Q: The target is 8-oxo-dGTP diphosphatase from Bacteroidota: MKTIKVVCGIIRNGDKIFIARRRKEKSLGGFWEFPGGKLEDGEDPKDALERELQEELSMEVVVEDYFMTNIHKYSTFTIELIAYHCNFISAAGSSTDHDKSEWIIPSKLSEFNLAPADISIALKFIEVSWGR

The starting design is a 72-residue minibinder: DKEVQKKIVDFFQKLRSILKKIIKNPKHDQLQLFLPVVIKLKELFKKNPEYATDEHKEMFKSLVKNVPTSVQ

Backbone model:
Amino acid sequence: MKTIKVVCGIIRNGDKIFIARRRKEKSLGGFWEFPGGKLEDGEDPKDALERELQEELSMEVVVEDYFMTNIHKYSTFTIELIAYHCNFISAAGSSTDHDKSEWIIPSKLSEFNLAPADISIALKFIEVSWGR
Amino acid sequence: DKEVQKKIVDFFQKLRSILKKIIKNPKHDQLQLFLPVVIKLKELFKKNPEYATDEHKEMFKSLVKNVPTSVQ
Repeated sequence: MKTIKVVCGIIRNGDKIFIARRRKEKSLGGFWEFPGGKLEDGEDPKDALERELQEELSMEVVVEDYFMTNIHKYSTFTIELIAYHCNFISAAGSSTDHDKSEWIIPSKLSEFNLAPADISIALKFIEVSWGR
Repeated sequence: DKEVQKKIVDFFQKLRSILKKIIKNPKHDQLQLFLPVVIKLKELFKKNPEYATDEHKEMFKSLVKNVPTSVQ
């Protein structure tokens, strides 16, 4: 079973965060996710996330602090999903990998069918904001 | 307020019940059910901040920590 390193962004614009639904023809198609992409060998994770968000979504962000890593086993591969906080700057265009996207307040995360690996990121995001 | 305390207990019991199912047989559907209960509990503490105690925060962290990271 192979392991894939993926970076993703919890992208903030004011009090809302960005989530996107994968096109049905893609792996895990139809699931909602925190967008990002594969980390290439030797690549800095923050640079990778900036690159992937620009390539996939035509989105410019400032990548901020590391949030967490979730190691999730799917049936044919393991994902090492590395999440960062991001601040939204701008976007111009449609996604190559997604057919829908939403800016939501975090309490609405449960209304979306999140990919299994992303559910743990959502849970932790809700948990860290709870006591403060 | 006995009503708020009962709701808190019920939500934690529901979270524990879902967690037991996820640990025994981790499936995406069960994992997805955990999130709305977590959100509802957070909203209850937001409305009733005197109940957002360190003990309740630690109970919540412990439950989230035990959620499996793999789904079959």

Where do they meet?

A: Binder helices 2 and 3 lie against a largely helical site. It includes the target's nonpolar I119, A122, L123, I126 and W130, along with its polar S107, S110 and E127. All structures and outcomes here are computed predictions, with nothing measured in an assay.

Q: How does L41F, in binder helix 2, fare?

A: It is expected to be a weaker binder, so the starting design remains the running best. L41 has no consistent contact with the target, yet phenylalanine there leaves the binder without a reliable placement. The larger ring may disturb the binder's own packing.

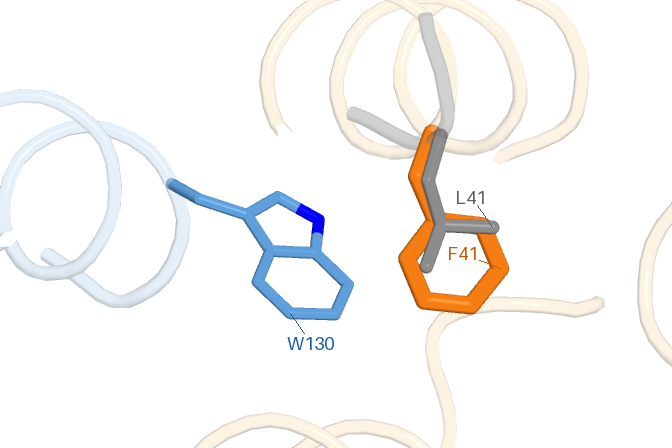
L41F is shown with target W130, with the old side chain gray, the new one orange and the target blue. Here and below, any dashes link polar atoms that lie close in one sampled model; the text counts only contacts that most of the models share.

Q: What about Q72N, at the binder's tail?

A: It is predicted to be neutral and is not kept. The side chain shortens while retaining its amide, and neither version makes a lasting contact with the target.

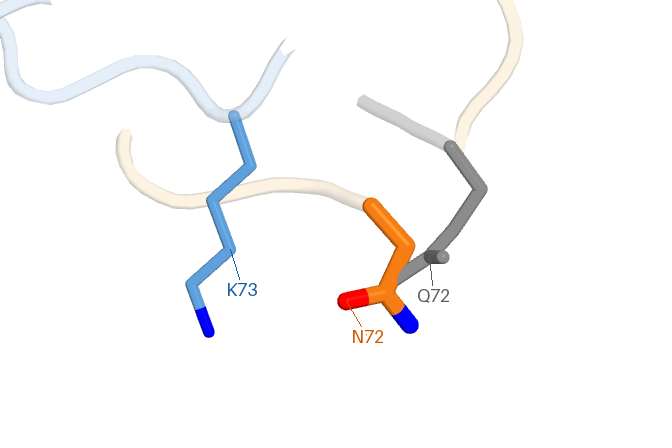
Q72N is shown with target K73, the old binder laid onto the new pose.

Q: What does L35Y do in helix 2?

A: The predicted effect is strongly negative. Binder L35 nestles among target L109, S110, A122 and L123, whereas the tyrosine design has no dependable pose. This mostly nonpolar recess probably cannot accommodate a large ring tipped with a hydroxyl.

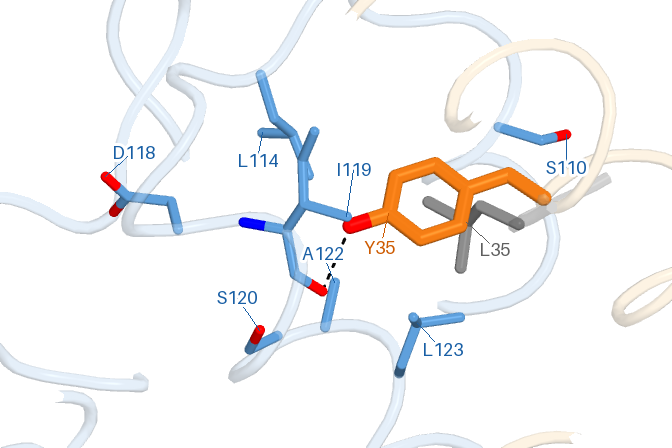
L35Y is shown with target S110, I119, A122, L123 and their neighbors.

Q: And K42I, further along that helix?

A: It comes out level in the prediction, so lysine stays. Isoleucine still touches target I126 and W130 but gives up the contact and hydrogen bond with target S129. Binder V38 also loses target I126, and a backbone hydrogen bond to target H72 passes from binder T69 to V71. The lysine's hydrogen bond appears dispensable in this setting.

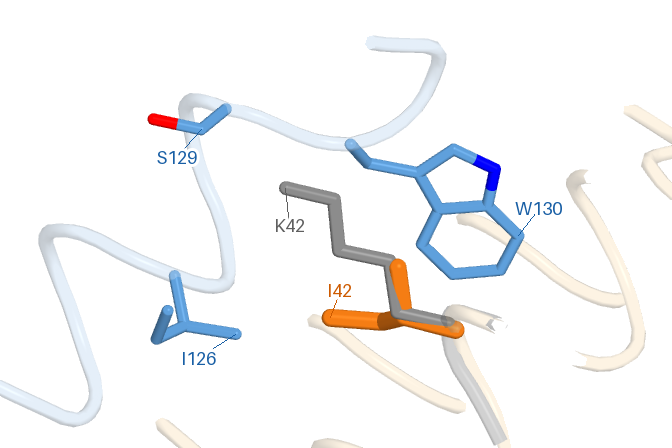
K42I is shown with target I126, S129 and W130.

Q: How about V71I, at the end of helix 3?

A: Predicted binding is about the same, and valine stays. The valine rests on target P116, while the longer isoleucine meets target H72 instead, apparently an even trade.

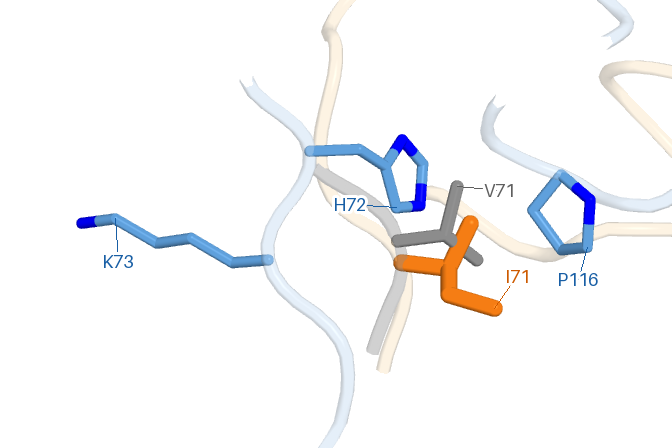
V71I is shown with target H72, K73 and P116.

Q: What happens with P68I, also in helix 3?

A: This design is expected to be a far stronger binder and becomes the running best. Proline has no steady partner on the target, but isoleucine reaches target S120 and K124. Meanwhile, binder H28 loses target F31, binder V67 loses target L123, and binder T69 loses its hydrogen bond to the backbone of target I71.

The new packing plausibly outweighs those losses. Removing proline also restores a backbone NH, which may steady the helix. The designs that follow carry I68 unless it is itself replaced.

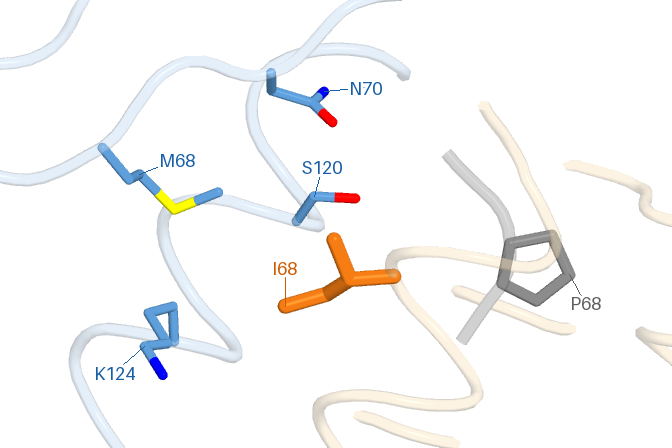
P68I is shown with target M68, N70, S120 and K124, the old binder laid onto the new pose.

Q: How does H28Y, in helix 2, compare with that?

A: Its predicted effect is negligible, so histidine stays. H28 hydrogen-bonds to the backbone of target L114 and touches target P116 and I119. Of these, tyrosine keeps only P116, but it leans on target H72 and hydrogen-bonds to it. Binder Q32 gains a hydrogen bond to target N113, and binder I68 reaches target L123. The gains seem to offset the losses.

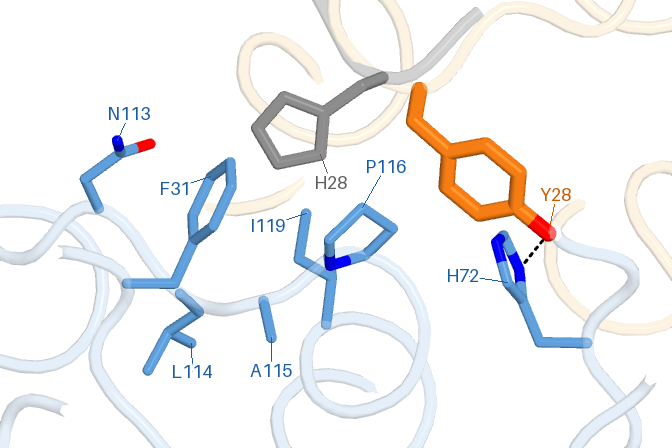
H28Y is shown with target H72, N113, L114, P116, I119 and their neighbors.

Q: What does Q72N do with I68 in place?

A: It is again predicted to be neutral and is left out. The binder's glutamine now grazes target T69, N70 and I71, and asparagine brushes only the latter two. Such light contact probably contributes little.

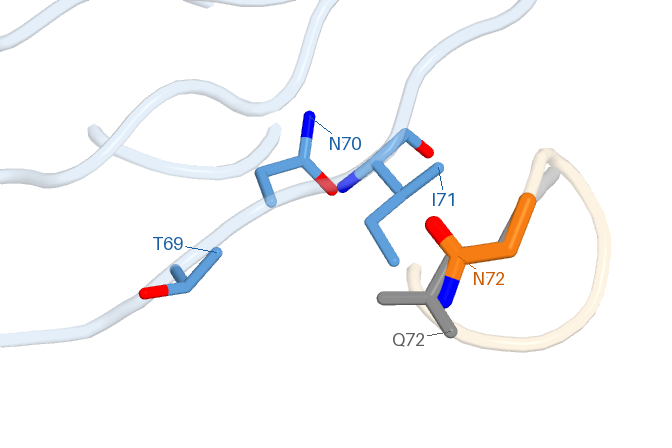
Q72N is shown with target T69, N70 and I71.

Q: And I39N, in helix 2?

A: It is predicted to diminish binding sharply. Isoleucine lies against target S107, S110 and I126. Asparagine retains only S107, adding a hydrogen bond to its backbone. Binder L35 also trades target L109 for I119, and binder H28 regains target F31. The new polar bond appears a poor substitute for the broader nonpolar packing.

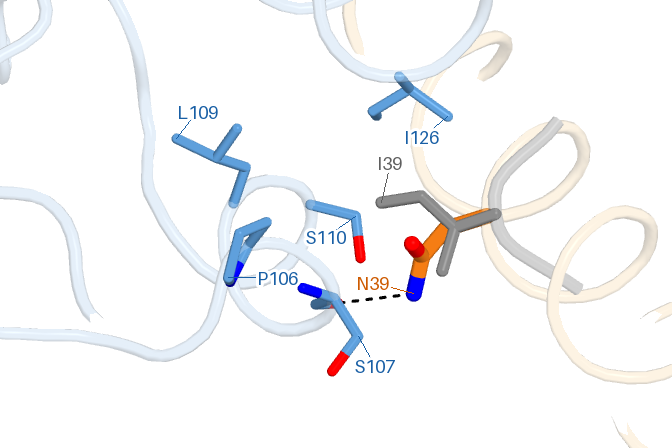
I39N is shown with target P106, S107, L109, S110 and I126.

Q: What comes of F60H, in helix 3?

A: It comes out behind in the prediction. Both rings contact target E127 and W130, and histidine even adds a hydrogen bond to E127. A likely explanation is that this position prefers a hydrophobic side chain, and the bond does not repay the cost of taking a polar ring out of water.

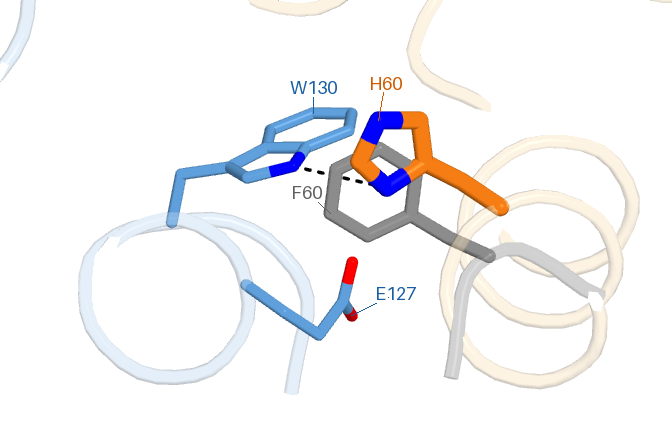
F60H is shown with target E127 and W130.

Q: What about the neighboring replacement, K61R?

A: It is expected to bind about equally well, so lysine stays. Arginine preserves the contact with target E127 and adds a salt bridge to it. Competition from water may leave that charge pair with little net value.

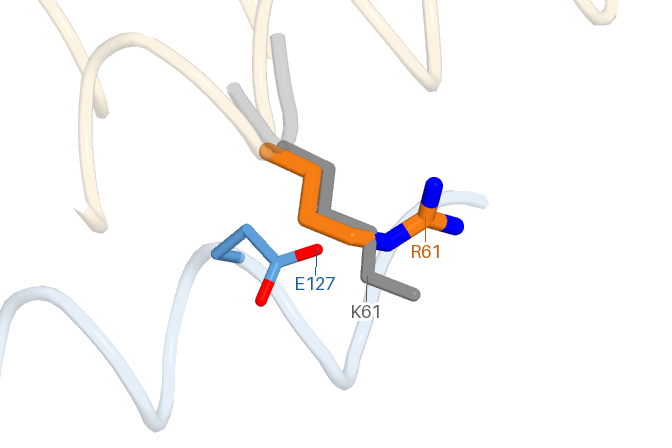
K61R is shown with target E127.

Q: How does E43A fare in helix 2?

A: The predicted effect is neutral, and it is not carried forward. Glutamate only skims target S107, and alanine has no regular contact. Binder K42 picks up a hydrogen bond to the backbone of target I126, with no evident net benefit.

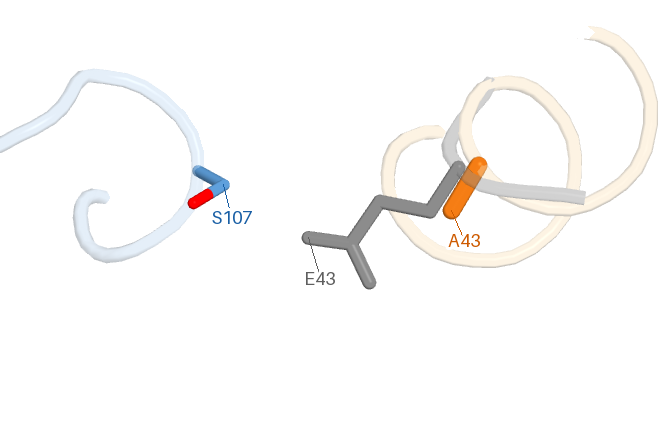
E43A is shown with target S107.

Q: And I68N, in helix 3?

A: That replacement is predicted to be deleterious. Asparagine still touches target S120 and hydrogen-bonds to both its side chain and its backbone, but loses isoleucine's contact with target K124. Since asparagine also has a backbone NH, isoleucine seems to offer more than the absence of proline, probably through nonpolar packing.

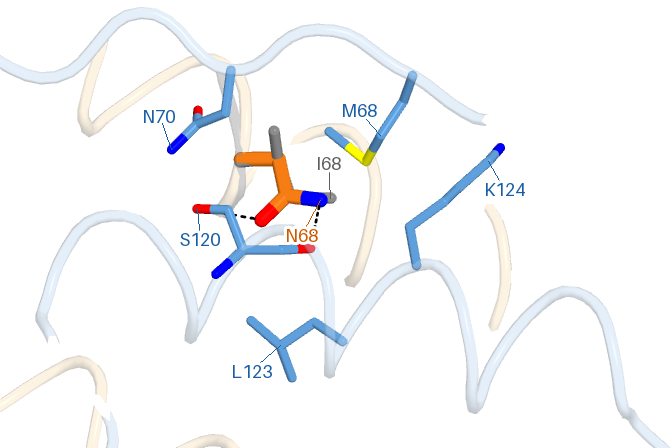
I68N is shown with target M68, N70, S120, L123 and K124.

Q: What does V64A do, a turn earlier?

A: It comes out far behind in the prediction. Alanine touches target L123 and E127 just as valine does, and binder V67 and I68 gain contact with L123, so the contacts alone do not explain the drop. A lone methyl group may leave the space underfilled.

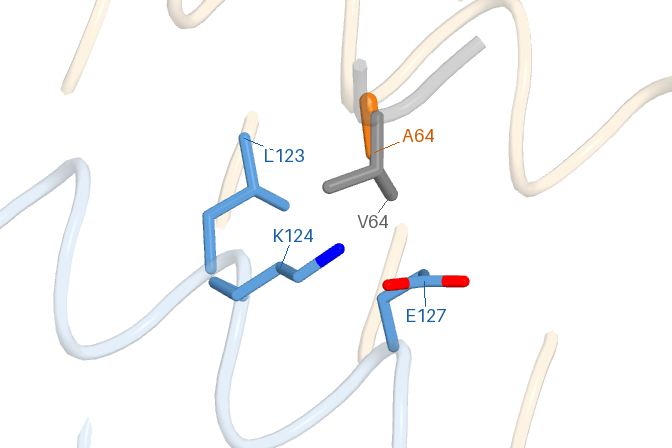
V64A is shown with target L123, K124 and E127.

Q: And V64Y at the same position?

A: This design is expected to be a much weaker binder. Where valine fits against target L123 and E127, tyrosine yields no trustworthy binding arrangement. Taken with alanine, this suggests a space closely matched to valine's size.

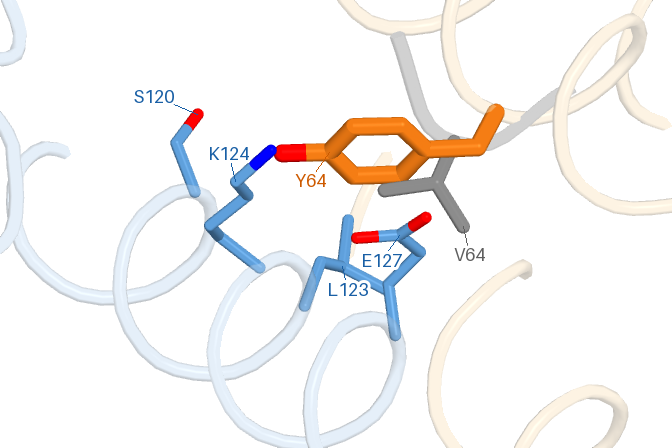
V64Y is shown with target S120, L123, K124 and E127.

Q: How does L35F turn out in helix 2?

A: The predicted effect is negative, though less severe than with tyrosine. Phenylalanine keeps leucine's contacts with target L109, S110, A122 and L123 and adds target I126, which binder V38 loses. Binder V71 gains a backbone hydrogen bond to target H72. An aromatic ring may crowd the recess, with tyrosine's hydroxyl adding to the strain.

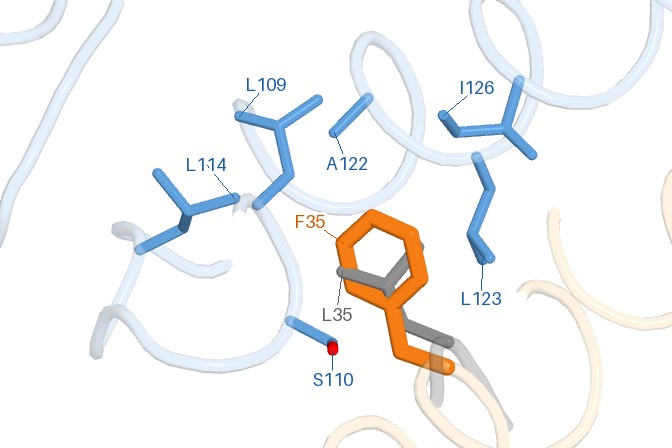
L35F is shown with target L109, S110, L114, A122, L123 and I126.

Q: What about F60L, in helix 3?

A: It is predicted to boost binding, and this design becomes the running best. Leucine keeps phenylalanine's contacts with target E127 and W130. Binder K42 gains hydrogen bonds to the backbone of target I126 and E127, while binder H28 loses its bond to target L114 and binder V38 loses target I126.

Unlike histidine, leucine is fully nonpolar, and its smaller bulk relative to phenylalanine may let the helices settle more comfortably beside the target's tryptophan.

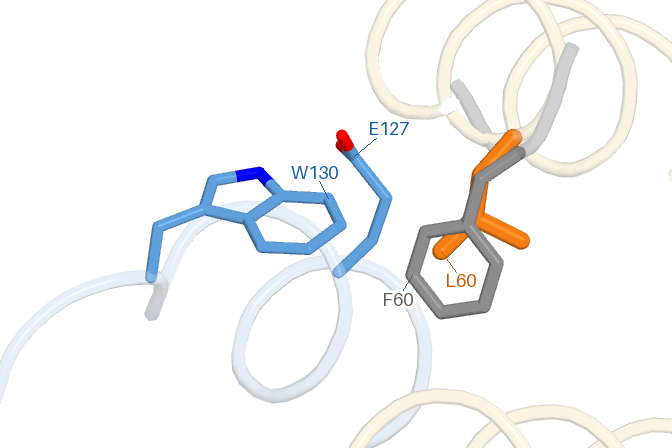
F60L is shown with target E127 and W130.

Q: Which design is best overall?

A: The one combining P68I and F60L, which has a confidently modelled interface and is expected to be a far stronger binder than the start.

Its sequence is: DKEVQKKIVDFFQKLRSILKKIIKNPKHDQLQLFLPVVIKLKELFKKNPEYATDEHKEMLKSLVKNVITSVQ

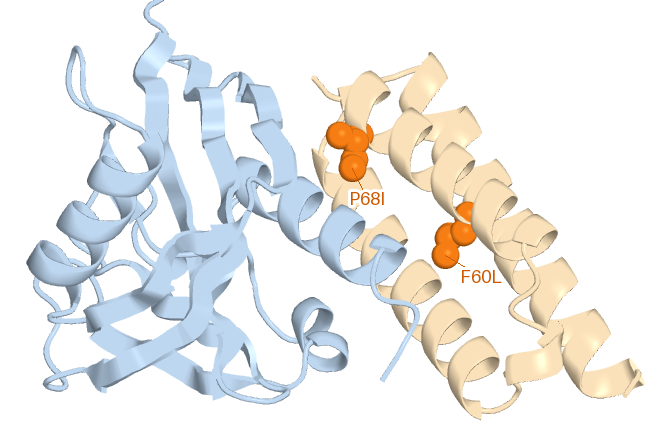
The final complex shows the target in pale blue and the binder in pale orange, with binder I68 and L60 as orange spheres.

Q: What does this target want from a binder?

A: The predictions favor well-fitted aliphatic side chains along both contacting helices. On helix 2, they favor leucine at 35, among target L109, S110, A122 and L123, and isoleucine at 39, reaching target I126. On helix 3, they favor leucine at 60 beside target W130, valine at 64 against target L123 and E127, and isoleucine at 68 against target S120. Binder L31, F34, V38 and F45 extend this nonpolar face, though no replacement tests them.

Binder positions 28, 42, 43, 61, 71 and 72 tolerate the replacements tried, without gain. The predictions disfavor aromatic rings at 35, phenylalanine at 41, and either alanine or tyrosine at 64. They also disfavor the polar replacements at 39, 60 and 68, where each forms new hydrogen bonding yet falls behind the nonpolar residue it displaces.